A single tyrosine stands among the loops that form this binding site, in the company of methionines, glycines and glutamates. The loops belong to a DUF1540 domain-containing protein from Actinomycetes.

Our target was: MQLPVISECAAESCAYNNDHTCHAVAITVGDLSDPVCETFMSADMEGGEPSVTGRVGACKMADCRHNTGLECHAPSITVGYERESVDCLTYAQA

We began with this helical minibinder of 87 residues: SKSDDVKVIAIQLKILIEEGKLNPGTQKIVVLQFQKQLKQLKKVLPGDKTINKLVKKFDSIDDDDFDEKVVVINLIIEHMEKILASQ

Computed backbone of the complex, before any changes:
Amino acid sequence: MQLPVISECAAESCAYNNDHTCHAVAITVGDLSDPVCETFMSADMEGGEPSVTGRVGACKMADCRHNTGLECHAPSITVGYERESVDCLTYAQA
Amino acid sequence: SKSDDVKVIAIQLKILIEEGKLNPGTQKIVVLQFQKQLKQLKKVLPGDKTINKLVKKFDSIDDDDFDEKVVVINLIIEHMEKILASQ
């Protein structure tokens, strides 16, 4: 099954973000109870791979309606700021 | 849980291997993302001697030698799966 694409990322401070597109290869979602993008990296390094759009890899949010086996099965996700963290905005409790 | 943390890292490492094989142009970024996952793994399994040895081996391999780095990542995954099976 194809991994969900990150259709938009509003976190412009992330090294992998270019024009609201994620160029990491695959992100990990989840830290404790927050659907945080664990792959986020401050902008002082080079960006990701321009030829790919980032996808969702493993996800720790086992209570998300889209999560099966610690993997995301949504059609796509969006990432952005929630308060002061960079989160999966598609997270939805089942 | 510690078991879920190990599972998440193993799943992520496997995904990264597959993406780097399918898209060779991504391999430099995949290696960077391996490094982040291994740093998290050492936090989850502090003092695991096999992980420490294998991470040192991974670090000694040239970043441009993707296939050799993948060999070590697969050994790390194998060890992680043994830990999960023993729980």
């Amino acid at each position: 099954m194809q991994l969900p694409v990150i259709s938009e990322c509003a976190a412009e401070s992330c090294a992998y973000n270019n024009d609201h597109t994620c160029h990491a290869v695959a992100i990990t979602v989840g830290d404790l109870s927050d659907p945080v993008c664990e792959t986020f990296m401050s902008a002082d390094m080079e960006g990701g791979e321009p030829s790919v759009t980032g996808r969702v890899g493993a996800c720790k949010m086992a209570d998300c309606r889209h999560n099966t086996g610690l993997e995301c099965h949504a059609p796509s996700i969006t990432v952005g700021y929630e308060r002061e963290s960079v989160d999966c905005l598609t997270y939805a409790q089942a | 849980s510690k078991s879920d943390d190990v599972k998440v890292i193993a799943i992520q490492l496997k995904i990264l291997i597959e993406e780097g094989k399918l898209n060779p142009g991504t391999q430099k970024i995949v290696v960077l993302q391996f490094q982040k996952q291994l740093k998290q793994l050492k936090k989850v399994l502090p003092g695991d001697k096999t992980i420490n040895k294998l991470v040192k081996k991974f670090d000694s391999i040239d970043d441009d030698d993707f296939d050799e780095k993948v060999v070590v990542i697969n050994l790390i995954i194998e060890h992680m799966e043994k830990i999960l099976a023993s729980q």

Nothing here was measured; every structure and every effect on binding was predicted.

In the starting model, the binder's first two helices formed the interface. Its Asp5 made a salt bridge with the target's Lys60, its Gln12 hydrogen-bonded into the loops, and several of its side chains gathered around the target's Val25. Each mutant was compared with the working design, the best one up to that point.

## Leucine 13 to phenylalanine

Changing leucine 13 to phenylalanine, in the binder's first helix, was predicted to be neutral for binding. Neither side chain kept in touch with the target, so the ring apparently had nothing to offer the interface.

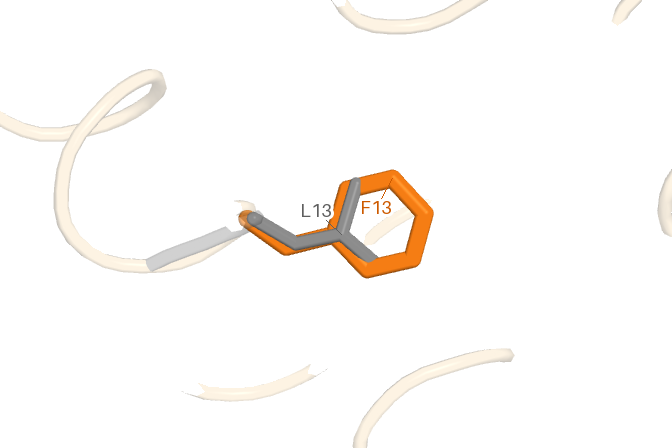
Leucine 13 to phenylalanine, with the old side chain gray and the new one orange; target residues, blue in these close-ups, are too distant to appear. Here and below, any dashes link polar atoms that lie close in one sampled model; the discussion ignores those that don't recur across predictions.

## Glutamine 12 to tyrosine

With glutamine 12 changed to tyrosine next door, the modelled hold on the target was looser. The glutamine had hydrogen-bonded to the target's Thr28 and the backbone of Ala26 and Ala58. Tyrosine lay against Ala26 and Ile27 but kept only the Ala26 bond. An amide can donate and accept several hydrogen bonds, and ring packing was probably a poor exchange.

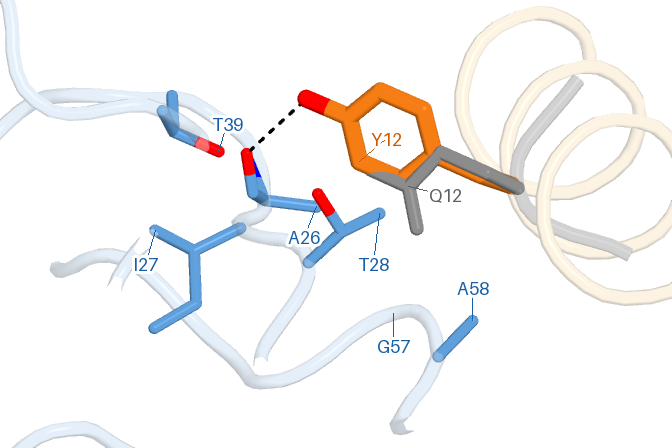
Glutamine 12 to tyrosine, with target residues including Ala26, Ile27, Thr28 and Ala58.

## Glutamine 37 to tyrosine

The glutamine 37 to tyrosine mutant, in the second helix, performed worse than the working design in the prediction. Where glutamine had only grazed the target's Thr28, tyrosine hydrogen-bonded to it. But the binder's Ile11 came away from the target's Ala58, Leu70 and Glu71, which may have outweighed the new bond.

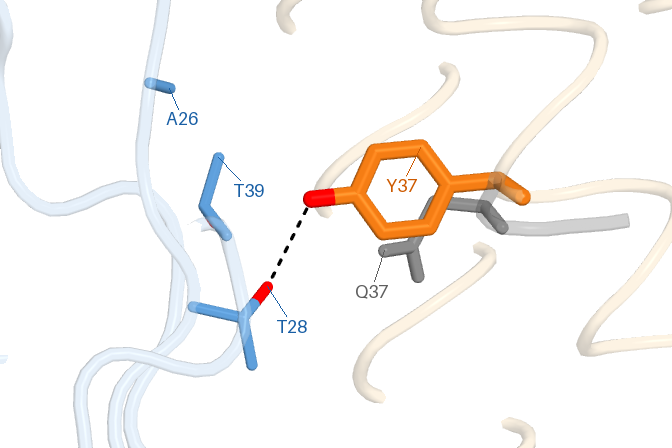
Glutamine 37 to tyrosine, beside the target's Ala26, Thr28 and Thr39.

## Threonine 26 to isoleucine

Between the working design and the threonine 26 to isoleucine mutant, the better predicted binder was the working design. This second-helix residue stayed on the target's Val25 but traded Val52 for Glu49, an unpromising neighbor for a hydrocarbon. The binder's Gln12 also lost its bond to the target's Thr28. Either change could have contributed.

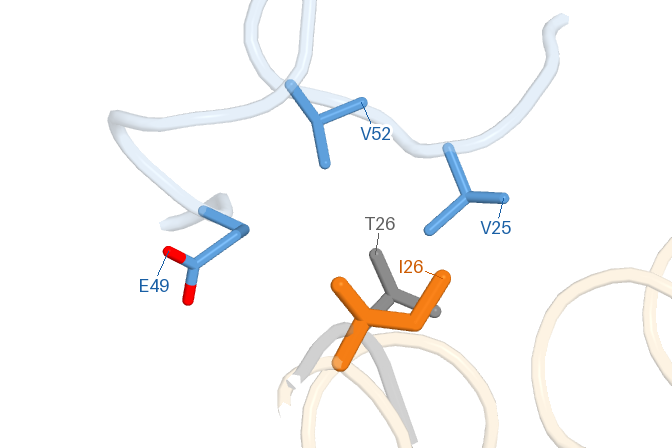
Threonine 26 to isoleucine, with the target's Val25, Glu49 and Val52.

## Valine 55 to threonine

Valine 55 to threonine, in the third helix, seemed to help predicted binding greatly. Neither residue had a lasting target contact, yet the whole binder shifted. Its Asp4 reached the target's Leu70, and its Val8 and Gln12 settled against Thr28, while its Ile11 left Leu70 and Glu71. The contacts did not explain how swapping a methyl for a hydroxyl achieved this. The mutant became our working design.

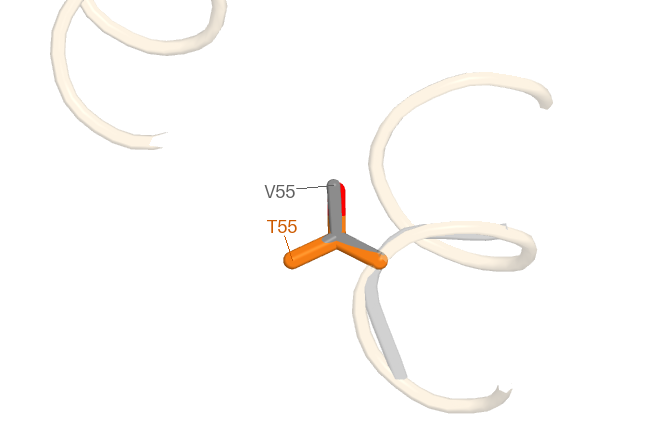
Valine 55 to threonine, with the old binder laid onto the new pose and no target residue close enough to draw.

## Aspartate 5 to glutamine

Let's talk about aspartate 5 to glutamine, early in the first helix. It left computed binding about the same. The neutral amide gave up the salt bridge to the target's Lys60, while the binder's Glu19 gained a hydrogen bond to the target's Val25 backbone. The bridge was either dispensable or compensated for.

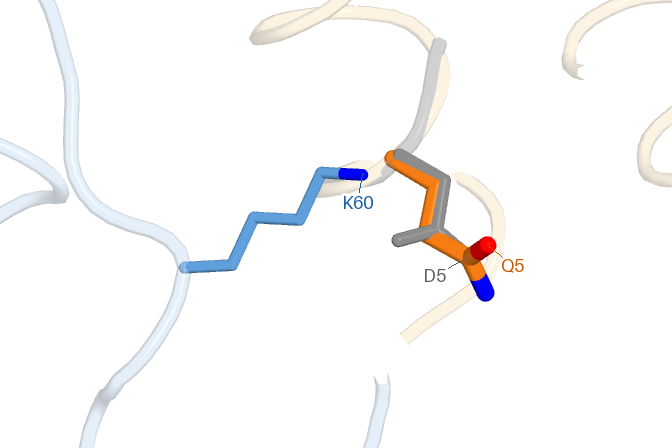
Aspartate 5 to glutamine, near the target's Lys60.

## Glutamine 40 to lysine

The glutamine 40 to lysine substitution, in the second helix, was predicted to help binding. Glutamine had found no stable partner, whereas the long, positively charged lysine formed a salt bridge with the target's Glu38. No other contact changed, making that charge pair the likely cause. We carried Lys40 forward alongside Thr55.

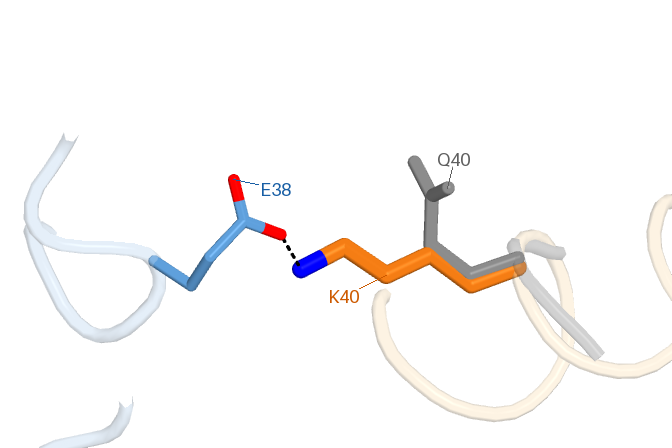
Glutamine 40 to lysine, with the target's Glu38.

## Isoleucine 29 to phenylalanine

With isoleucine 29 changed to phenylalanine, the modelled grip was neither firmer nor looser. In the shifted pose, this second-helix isoleucine rested on the target's Tyr16, Met41, Met45 and Gly47. Phenylalanine kept them all and added Ala15 and Ala43. This largely nonpolar patch seemed to have room for a ring without rewarding it.

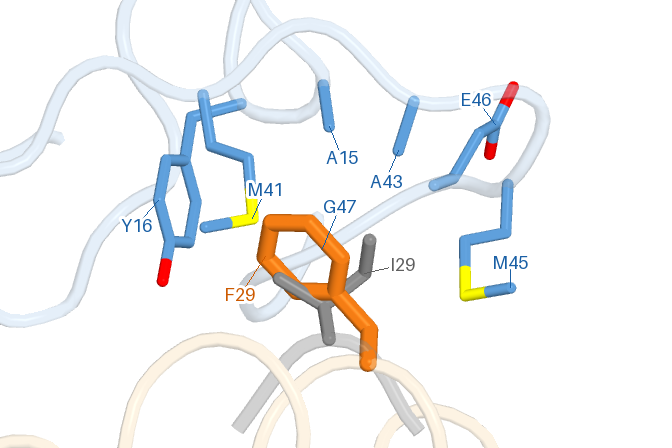
Isoleucine 29 to phenylalanine, among target residues including Ala15, Tyr16, Met41, Ala43 and Met45.

## Leucine 32 to valine

One helical turn along, the leucine 32 to valine mutant was computed to perform worse than the working design. Both side chains touched the target's Met41, but the binder's Ile29 now lost the target's Tyr16 and Gly47. Valine is shorter and less comfortable in a helix, so it may have loosened the packing across this patch.

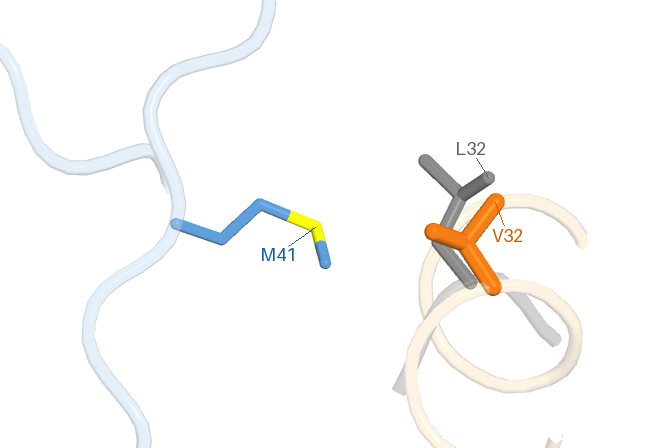
Leucine 32 to valine, against the target's Met41.

## Threonine 50 to glutamate

Of the working design and the threonine 50 to glutamate mutant, neither was the better predicted binder. This third-helix position made no sustained target contact in either form. The binder's Gln12 picked up a hydrogen bond to the target's Thr28, with no evident benefit.

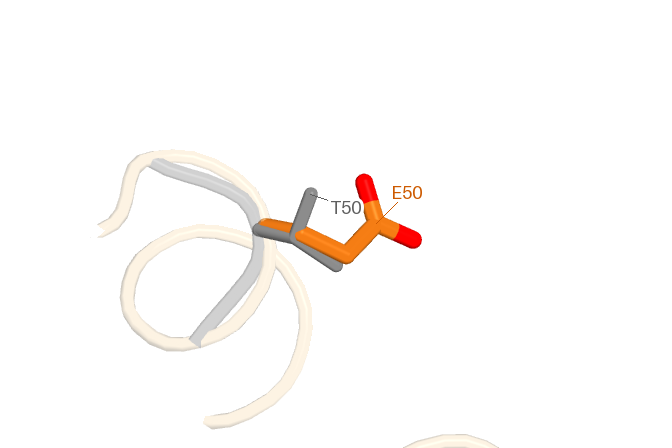
Threonine 50 to glutamate, with no target residue near enough to show.

## Valine 71 to glutamate

Valine 71 to glutamate, in the fourth helix, seemed not to matter for predicted binding. The position stayed clear of the target and the interface was unchanged, presumably leaving the new charge nothing to attract or repel.

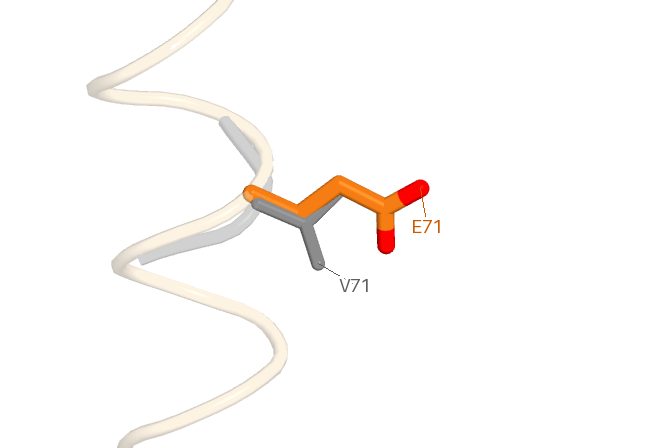
Valine 71 to glutamate, without any nearby target residue.

## Glutamate 19 to isoleucine

Now consider glutamate 19 to isoleucine, in the first helix. It hurt modelled binding badly. Glutamate had hydrogen-bonded to the target's Tyr16 while lying against that residue, Val25 and Gly48. Isoleucine touched Tyr16, Ala24 and Val25, but could not make the bond, and neighboring contacts rearranged. The position appeared to need both a stem for packing and a polar tip.

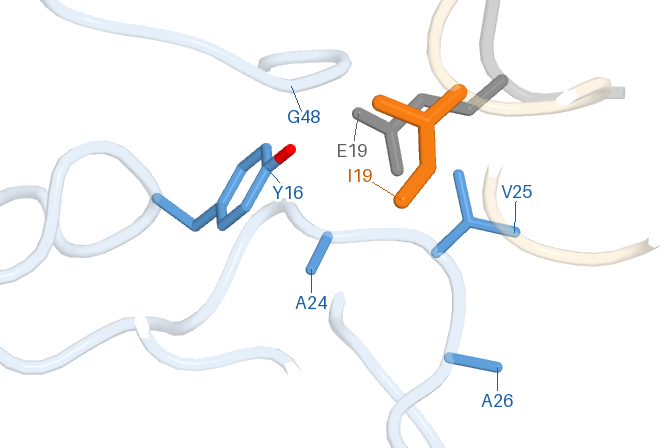
Glutamate 19 to isoleucine, with target residues including Tyr16, Ala24, Val25 and Gly48.

## Glutamine 12 to methionine

Changing glutamine 12 to methionine was predicted to hurt binding. By now the glutamine leaned on the target's Thr28 and hydrogen-bonded to Thr39. Methionine instead packed against Ala26, Ile27, Gly57 and Ala58; the pose moved, and the binder's Glu19 lost its bond to the target's Tyr16. As with tyrosine here, extra packing apparently could not replace the amide's hydrogen bonding.

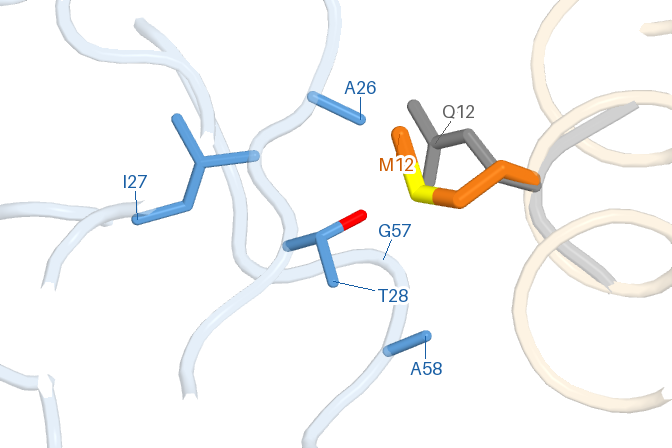
Glutamine 12 to methionine, with the old binder laid onto the new pose and the target's Ala26, Ile27, Thr28, Gly57 and Ala58.

## Leucine 16 to isoleucine

The leucine 16 to isoleucine mutant had a looser computed hold than the working design. This first-helix leucine had just brushed the target's Tyr16, and isoleucine made no lasting contact. The binder's Val8, Asn23 and Thr26 each lost a packing contact too. Branching closer to the backbone may have unsettled how the helix sat.

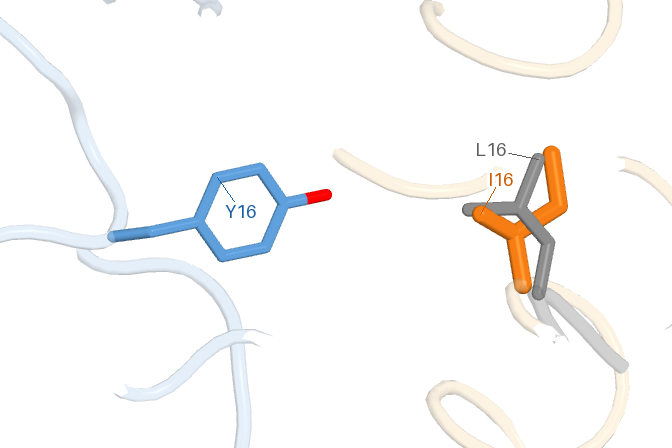
Leucine 16 to isoleucine, near the target's Tyr16.

## Isoleucine 29 to valine

The isoleucine 29 to valine mutant performed on par with the working design in the model. Valine kept the target's Tyr16, Met45 and Gly47, lost Met41 and gained Ala15, while the binder's Leu32 reached the target's Met45. Taken with phenylalanine, this suggested that the patch accepted nonpolar side chains of quite different sizes.

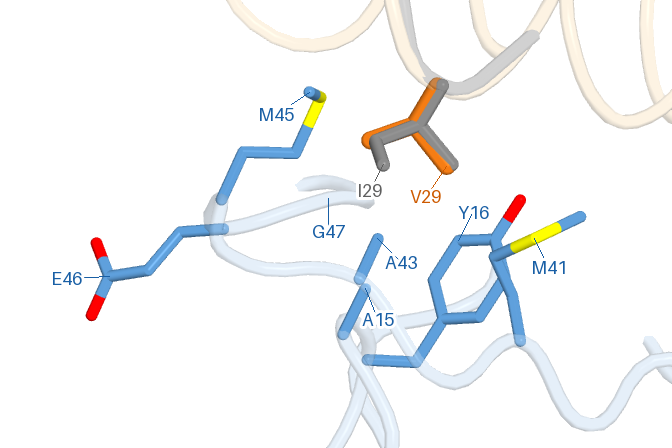
Isoleucine 29 to valine, with target residues including Ala15, Tyr16, Met41, Met45 and Gly47.

## Glutamate 18 to tryptophan

Between the working design and the glutamate 18 to tryptophan mutant, the prediction favored neither. This first-helix glutamate had only skimmed the target's Val25, and tryptophan found no steady contact. There was apparently little to lose, and no surface for the large ring to cover.

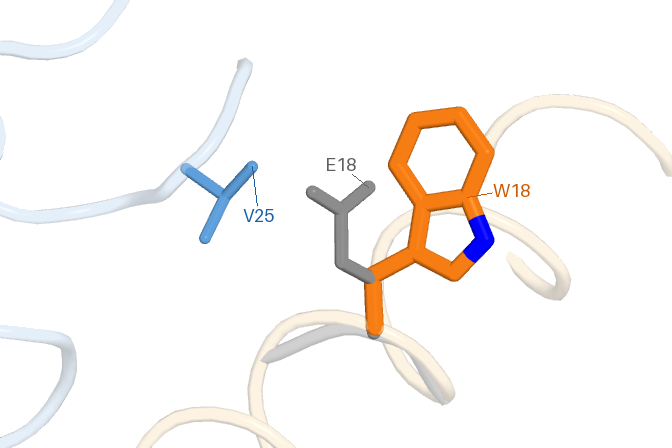
Glutamate 18 to tryptophan, near the target's Val25.

## Leucine 22 to phenylalanine

Leucine 22 to phenylalanine, at the end of the first helix, seemed to hurt predicted binding. The ring preserved leucine's contact with the target's Glu49 and added Val52. Since nothing was lost, the contacts alone did not account for the result.

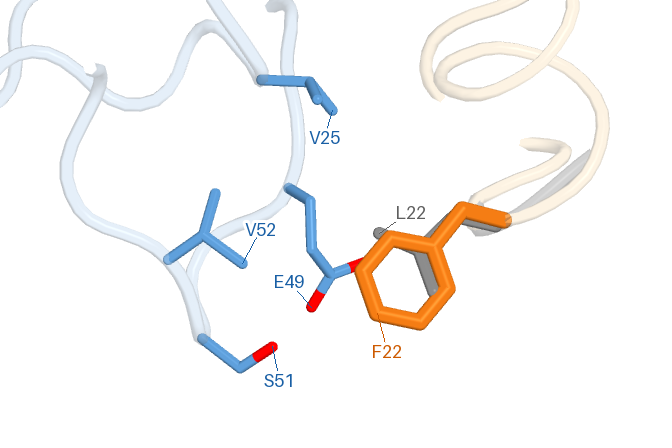
Leucine 22 to phenylalanine, with the target's Val25, Glu49, Ser51 and Val52.

## Asparagine 23 to aspartate

Take asparagine 23 to aspartate, in the loop joining the first two helices. It weakened modelled binding. Asparagine had hydrogen-bonded to the target's Gly48 backbone and rested against Glu49. Aspartate lost that bond and put a negative charge close to Glu49, so repulsion and the missing amide probably both played a part.

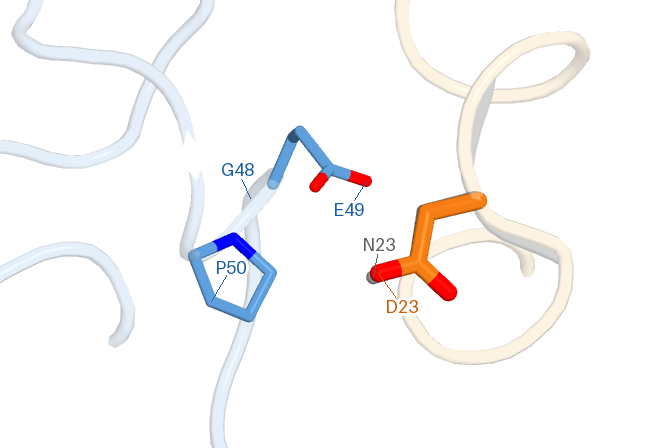
Asparagine 23 to aspartate, beside the target's Gly48, Glu49 and Pro50.

## What the target wants

The best design carried valine 55 to threonine and glutamine 40 to lysine. It was predicted to bind far better than the start, with a confidently modelled interface.

Its sequence was: SKSDDVKVIAIQLKILIEEGKLNPGTQKIVVLQFQKQLKKLKKVLPGDKTINKLTKKFDSIDDDDFDEKVVVINLIIEHMEKILASQ

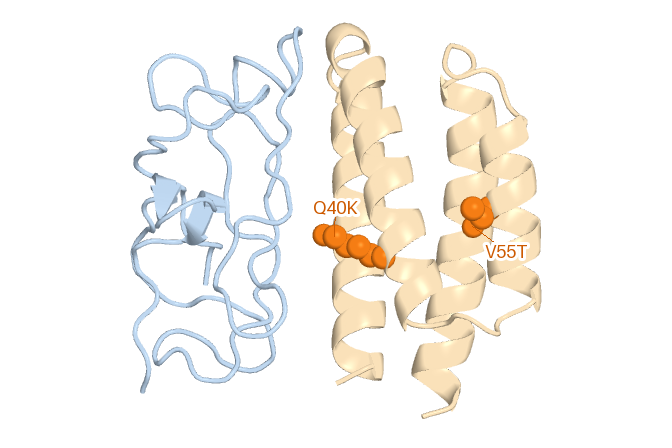
The final complex, with the target pale blue, the binder pale orange and the substituted side chains as orange spheres.

The predictions favored polar side chains matched to partners in the target's loops: binder Glu19 for Tyr16, Gln12 for Thr39, Asn23 for the Gly48 backbone, and Lys40 for Glu38. The binder's Gln33 and Lys36 added backbone hydrogen bonds, though neither was varied.

They also favored nonpolar cover for the patch around the target's Tyr16, Met41 and Met45, with size flexible at binder position 29 and leucine preferred to valine at 32. Elsewhere on the binder, they supported keeping Leu16, Leu22, Thr26 and Gln37, along with Thr55, whose large benefit was indirect.

What they disfavored was trading hydrogen bonds for hydrophobic bulk at binder positions 12 and 19, or placing a negative charge beside the target's Glu49. Extra contacts alone were no guarantee of better predicted binding.